Biochemist: The target is a transcriptional regulator from Actinomycetota, possibly just one domain of it: MSKSSRSADDACCPPGALLREPLSAAAATDMATKLKALADPVRLQLFSAVASHAGGEACVCDISAGVEVSQPTISHHLRVLRDAGLLTSQRRASWVYYAVVPDALASLAVLLGATSAQMSA

The starting minibinder is: GLSLEELRELLERLIFGGQMGAVARIMRAYGLNRDEEAKRLFHELFLAEDEYYEEGDDEELYARMMRAGRELLAALIARIAERRAR

Computed backbone of the complex, before any changes:
Amino acid sequence: MSKSSRSADDACCPPGALLREPLSAAAATDMATKLKALADPVRLQLFSAVASHAGGEACVCDISAGVEVSQPTISHHLRVLRDAGLLTSQRRASWVYYAVVPDALASLAVLLGATSAQMSA
Amino acid sequence: GLSLEELRELLERLIFGGQMGAVARIMRAYGLNRDEEAKRLFHELFLAEDEYYEEGDDEELYARMMRAGRELLAALIARIAERRAR
């Protein structure tokens, strides 16, 4: 009786659920695209390099210093991250900057943070 | 340790071997990741290489990429020499 009779949101969600609600089909597709793009050690290094700079953006020379791959490989990996919606790129005069898409990072953090919160108990 | 000539040979090999991460690390070691002209030339080379990769083996794009590499090399050596003299 304890689970089904006491909740203010009691239609379908027991207390202690790991997520507030399931991902929609569209959200799951979008998240899977982003996770696939991050499932590569080089792309994780590149994404974290951009995310670790002030304002979540960095010029390509600073990003490039953090990885040990050829330039064609670096630009390919950055393109994969951009196409997945994890980074944007912008040419500012003669410079190329990459920036983390804030909504993409927030979406990942919510899913992973919920999992991390349950594991910390 | 490296003489300027040894460093030029190393940077030439890195630039024209597509090792732009290593070039960027050398630039950072000398504070050249904050030097506006060195940064501009690095970005020019990055853009030229990116375009060459996208379009395939285009002869004019290759020549532009090689010219951007030579300009970057010359600028880096000149700036590193200046910093070593201090």
């Amino acid at each position: 009786m304890s689970k089904s009779s006491r909740s203010a949101d009691d239609a379908c969600c027991p207390p202690g659920a790991l997520l507030r609600e399931p991902l929609s089909a569209a959200a799951a597709t979008d998240m899977a695209t982003k996770l696939k793009a991050l499932a590569d050690p080089v792309r994780l290094q590149l994404f974290s390099a951009v995310a670790s700079h002030a304002g979540g953006e960095a010029c390509v020379c600073d990003i490039s210093a953090g990885v040990e791959v050829s330039q064609p490989t670096i630009s390919h990996h950055l393109r994969v991250l951009r196409d997945a919606g994890l980074l944007t790129s912008q040419r500012r005069a003669s410079w190329v900057y990459y920036a983390v898409v804030p909504d993409a990072l927030a979406s990942l953090a919510v899913l992973l943070g919920a999992t991390s919160a349950q594991m910390s108990a | 340790g490296l003489s300027l000539e040894e460093l030029r040979e190393l940077l030439e090999r890195l630039i024209f071997g597509g090792q732009m991460g290593a070039v960027a690390r050398i630039m950072r070691a000398y504070g050249l990741n904050r030097d506006e002209e060195a940064k501009r030339l690095f970005h020019e080379l990055f853009l030229a290489e990116d375009e060459y990769y996208e379009e395939g083996d285009d002869e004019e794009l290759y020549a532009r990429m090689m010219r951007a590499g030579r300009e970057l090399l010359a600028a880096l050596i000149a700036r590193i020499a200046e910093r070593r003299a201090r």

Structural biologist: All the structures are computed models, and the binding outcomes are predictions drawn from them, not measurements.

Biochemist: What does the first step, G18S in the binder, do?

Structural biologist: Predicted binding is essentially unchanged. Position 18 lies in a loop, and neither version settles reliably on the target, so there are no contacts to compare. The starting design remains our template, the best so far.

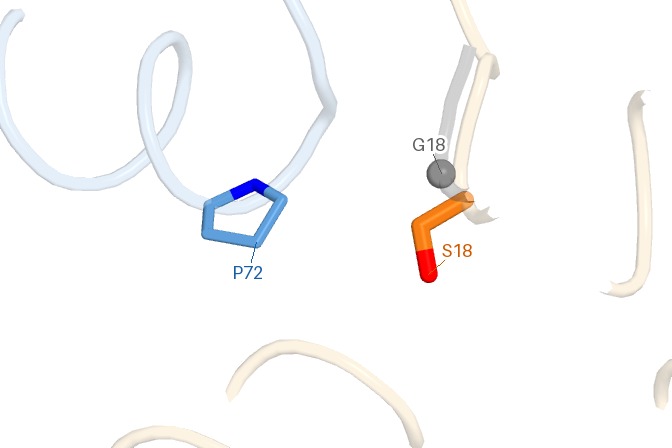
G18S near target P72, with the old side chain gray, the new one orange and the target blue. These views use one predicted model apiece and draw its polar contacts as dashes; the text counts only contacts that most of the models share.

Biochemist: What about F46W+E49Q+E51A, in the third helix?

Structural biologist: The modelled interface improves, and this becomes the template. The binder now has a credible placement. Its W46 rests against target V60, S64, Q71 and I74, hydrogen-bonding to S75 and, through its backbone, to Q71. Binder Q49 also meets Q71, while A51 has no consistent partner. Tryptophan's broad ring and NH plausibly suit this partly polar patch, but this step cannot separate the three substitutions.

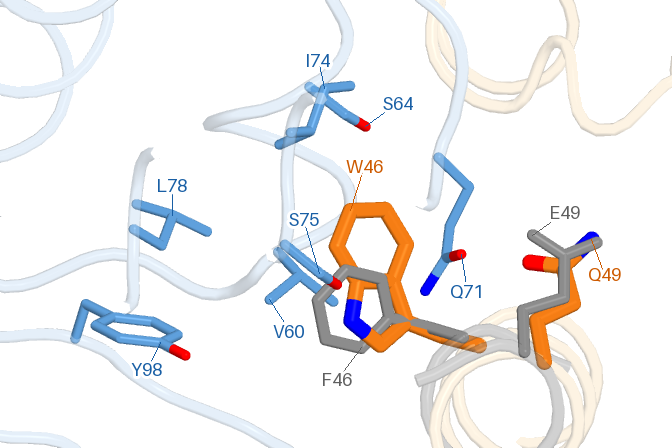
F46W and E49Q beside target V60, S64, Q71, I74 and S75.

Biochemist: And E36M, in the same helix?

Structural biologist: The predicted effect is strongly positive, so M36 is carried forward. Both side chains lie against target W95, but methionine probably makes a better partner for an aromatic ring than charged glutamate. Elsewhere, binder A24 and M27 reach target C61, K39 replaces R28 in a salt bridge to target D62, and W46 loses target S64.

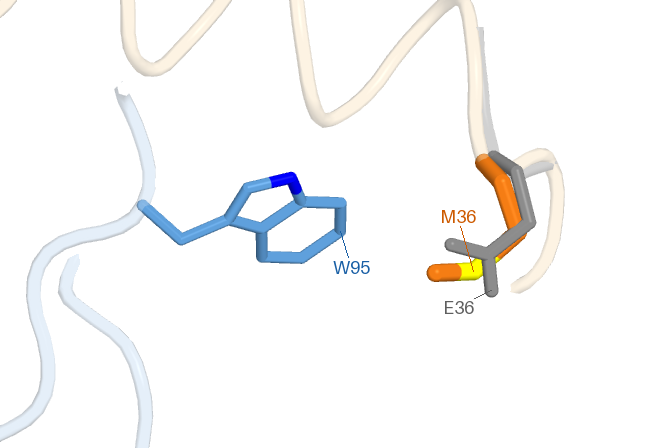
E36M next to target W95.

Biochemist: How does H43Y fare?

Structural biologist: Predicted binding is sharply reduced. Binder H43, on the third helix, nestles among target C59, V60, W95 and V96. With tyrosine, the binder has no dependable placement, perhaps because the larger ring does not fit there.

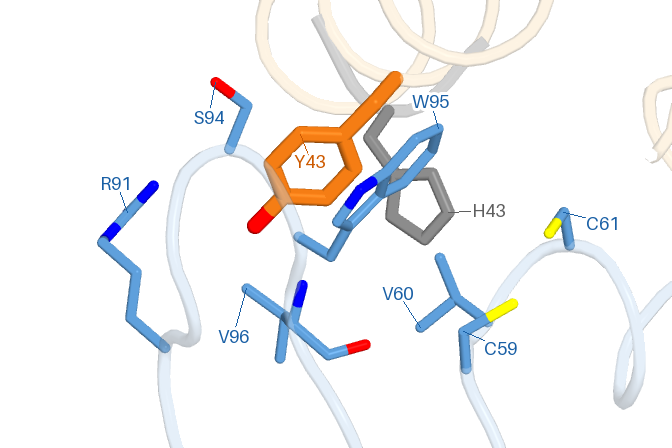
H43Y among target C59, V60, W95 and V96.

Biochemist: What happens with A24L, in the second helix?

Structural biologist: It is heavily disfavored by the calculation. The alanine sits against target C61, S64 and A65, whereas leucine leaves the complex poorly defined. I infer that there is room for a methyl group and little more.

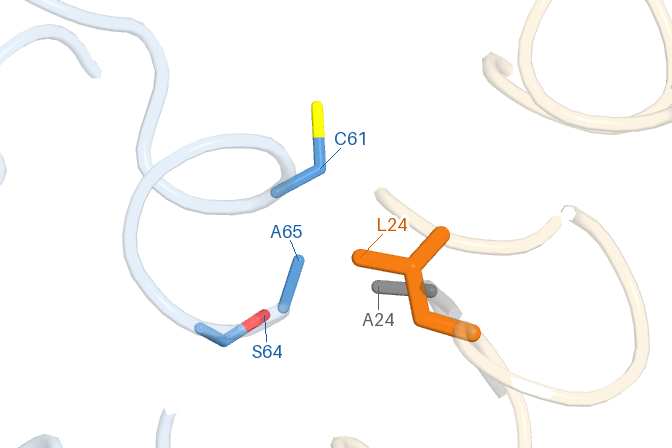
A24L facing target C61, S64 and A65.

Biochemist: And L47T, back in the third helix?

Structural biologist: The modelled interface deteriorates. Leucine spans target R91, S94 and V96, while threonine reaches only R91, so a shorter, more polar side chain seems to cover this surface less well. Binder K39 also loses its salt bridge to target D62.

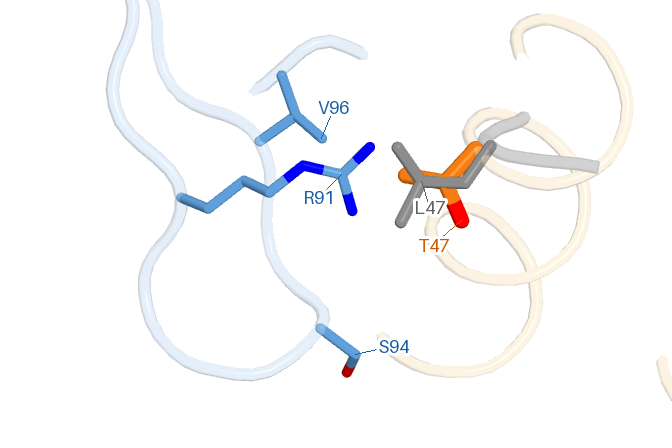
L47T with target R91, S94 and V96.

Biochemist: What does H43M do?

Structural biologist: It is predicted to impair binding severely. Methionine retains target V60, W95 and V96 and exchanges C59 for C61. However, binder A24 and M27 lose target C61, and binder F42 loses target V60. A flexible chain may fill the site at its neighbors' expense.

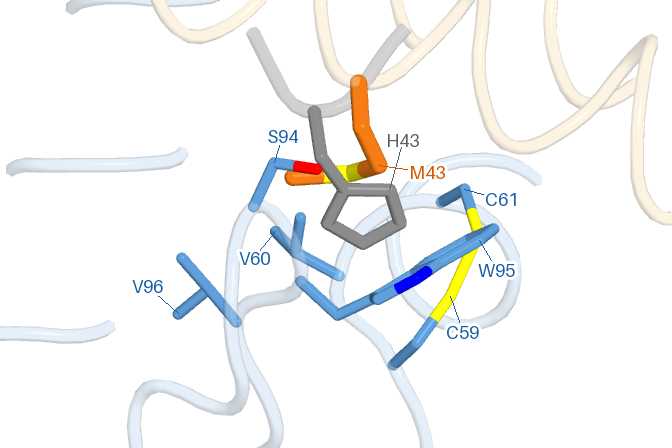
H43M amid target C59, V60, C61, W95 and V96.

Biochemist: What if W46F restores the original residue?

Structural biologist: The predicted effect is negative, which supports a contribution from tryptophan in the earlier triple substitution. Phenylalanine still meets target V60, Q71, I74 and S75 and keeps the backbone hydrogen bond, so the contacts do not explain the difference. The larger ring may simply cover the patch more fully.

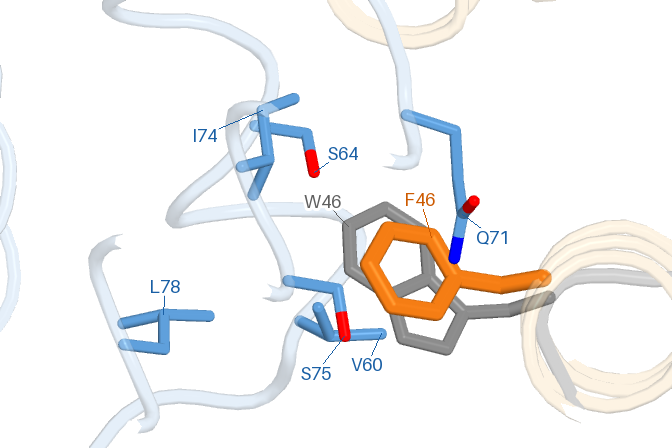
W46F against target V60, Q71, I74 and S75.

Biochemist: How about H43Q?

Structural biologist: Predicted binding is reduced, though less than with tyrosine or methionine. Glutamine keeps target W95 and hydrogen-bonds to the backbone of V96, but gives up packing against C59, V60 and V96. Histidine's compact, polar ring apparently fits best, and the template keeps it.

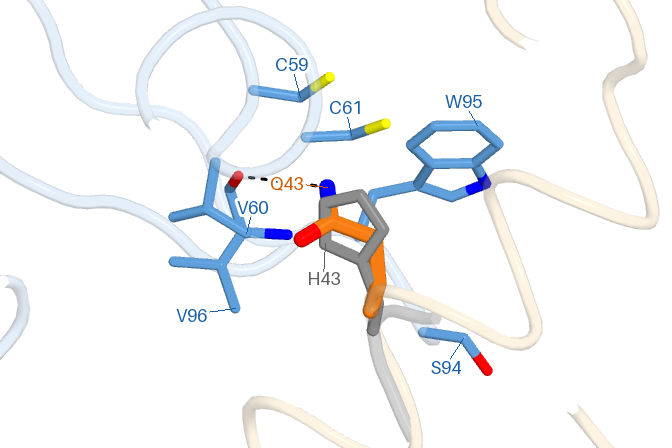
H43Q alongside target C59, V60, W95 and V96.

Biochemist: What comes of R25K+L45M+W46F?

Structural biologist: The modelled interface deteriorates markedly. In the second helix, lysine preserves the salt bridge to target E68 but loses arginine's hydrogen bonds to the backbone of target A65 and V67. Neither residue at binder position 45 engages the target steadily. Binder F46 lacks the contact with target S75, and L47 loses target R91 and S94. Since W46F was unfavorable alone, the lost hydrogen bonds may compound that cost, though R25K is not isolated.

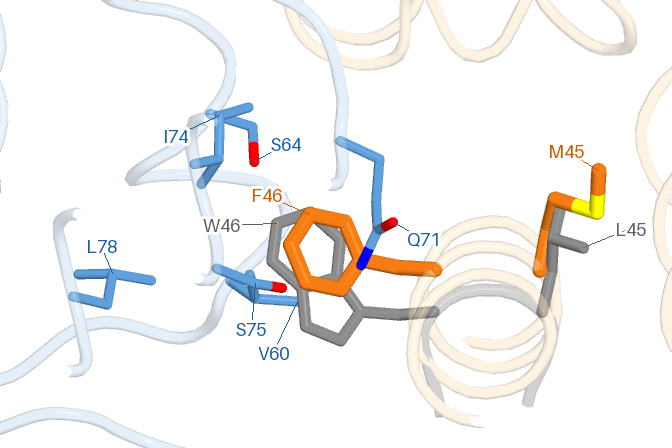
W46F and L45M, with target V60, Q71, I74 and S75.

Biochemist: And G21N+R28G+D50Y?

Structural biologist: That combination is strongly disfavored, and no trustworthy arrangement emerges. In the template, G21 on the second helix grazes target S64, A65 and V67, R28 brushes A65, and D50 hydrogen-bonds to target Q71 and S75. Crowding at position 21 or losing aspartate's hydrogen bonds could each be responsible.

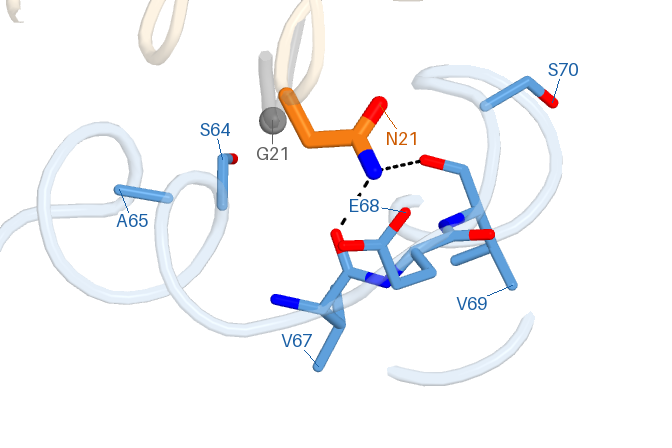
G21N near target S64, A65 and V67.

Biochemist: What about F42I+W46N+E54Y, all in the third helix?

Structural biologist: Predicted binding falls steeply, and the binder's position becomes uncertain. Its F42 had covered target V60 and C61, and W46 the adjoining patch, while E54 had no regular partner. Removing two aromatic rings around target V60 is a likely cause, but the individual effects are unknown.

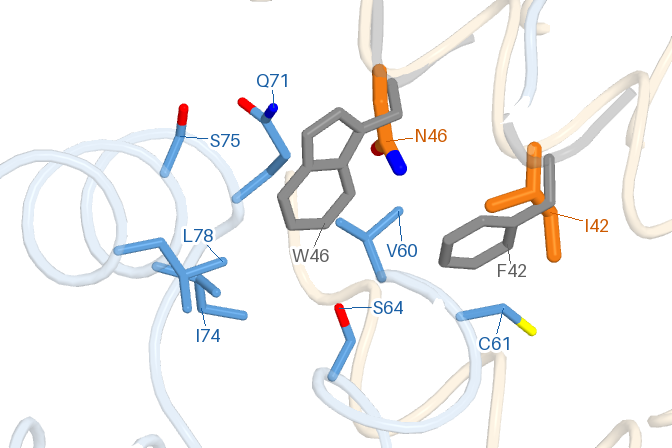
W46N and F42I, laid onto the earlier design's pose, with target V60, C61, Q71 and I74.

Biochemist: How does K39I+F42K+L47F turn out?

Structural biologist: The predicted effect is strongly negative, with no convincing docking. Binder K39 had lain along target C61 and W95 and paired with D62. Isoleucine cannot form that salt bridge, lysine at 42 brings charge toward nonpolar target V60, and phenylalanine at 47 may crowd target R91 and V96. Any of these could contribute.

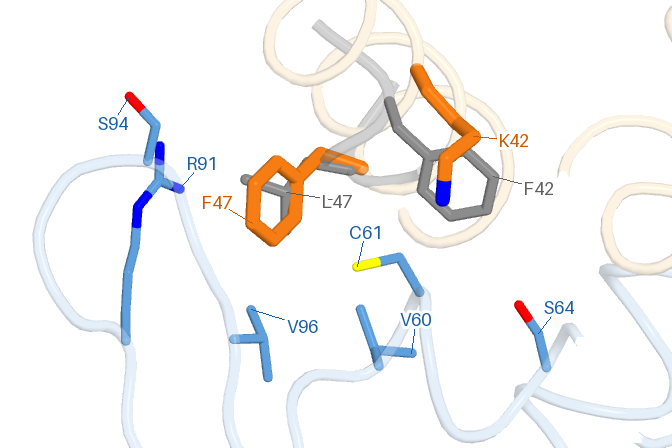
L47F and F42K with target V60, C61, R91, S94 and V96.

Biochemist: What does G18S do on the current template?

Structural biologist: Here it is predicted to improve binding, and it joins the template. Glycine and serine make the same backbone-to-backbone hydrogen bond with target Q71, so that contact does not explain the gain. Binder R28 takes over from K39 at target D62, W46 regains target S64, and A24 and M27 leave target C61. Serine may restrain the loop, which might matter only once the binder has a defined placement. That would fit its neutral result earlier.

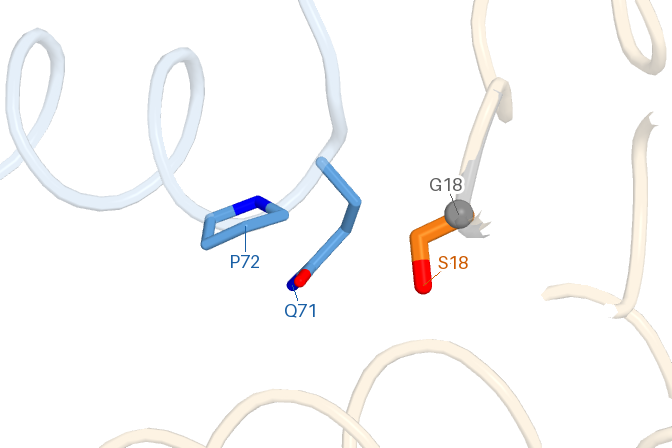
G18S beside target Q71 and P72.

Biochemist: And W46T?

Structural biologist: Predicted binding is greatly reduced. Tryptophan had spanned target V60, S64, Q71 and I74, and with threonine the binder finds no clear seat. Together with the phenylalanine result, this suggests that the patch needs a large ring.

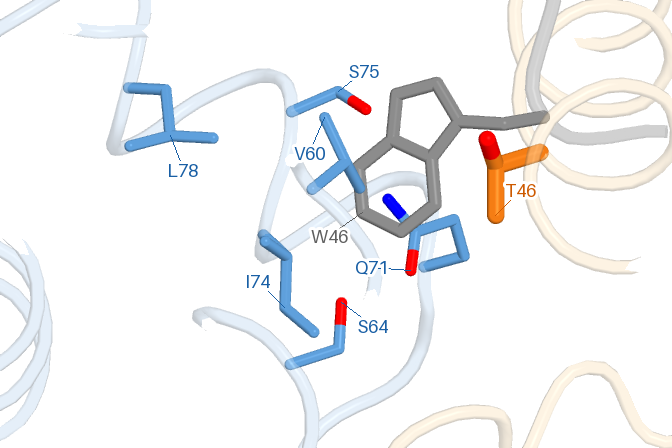
W46T facing target V60, S64, Q71 and I74.

Biochemist: What is the effect of N33V?

Structural biologist: The calculation is essentially indifferent, so the template keeps N33. This loop asparagine only skims target D62, and valine makes no lasting contact, as one might expect at the edge of an interface.

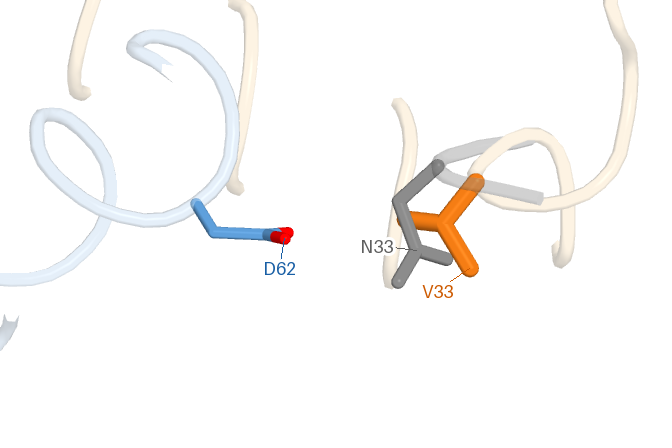
N33V near target D62.

Biochemist: Which design comes out best overall?

Structural biologist: The one carrying G18S+E36M+F46W+E49Q+E51A. Its predicted binding is much improved over the start, and its interface is modelled with confidence.

Its sequence is: GLSLEELRELLERLIFGSQMGAVARIMRAYGLNRDMEAKRLFHELWLAQDAYYEEGDDEELYARMMRAGRELLAALIARIAERRAR

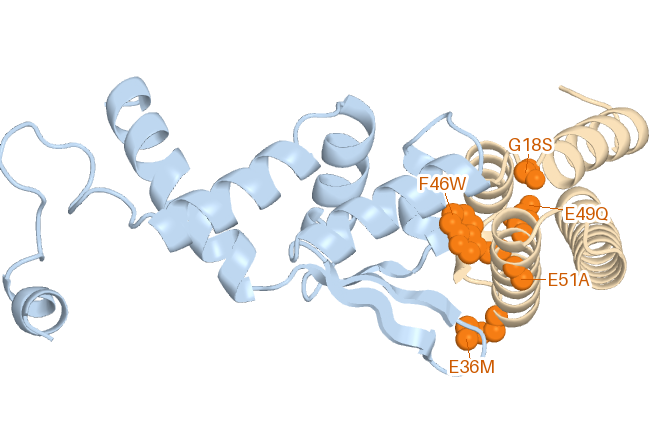
The whole final complex, with the target pale blue, the binder pale orange and side chains that differ from the start as orange spheres.

Biochemist: So what does this target want from a binder?

Structural biologist: The predictions favor an interface carried mainly by the binder's third helix: a large aromatic W46 against target V60, Q71 and I74, a compact H43 among target C59, V60, W95 and V96, a nonpolar M36 on target W95, and L47 reaching target R91 and V96. They also favor a small residue at binder position 24 and serine at 18.

Binder F42, G21, K39 and the hydrogen-bonding R25, R28 and D50 look worth keeping, although they changed only in combinations. The calculations disfavor shrinking W46, replacing H43 with tyrosine, methionine or glutamine, adding bulk at 24, and putting a short polar side chain at 47.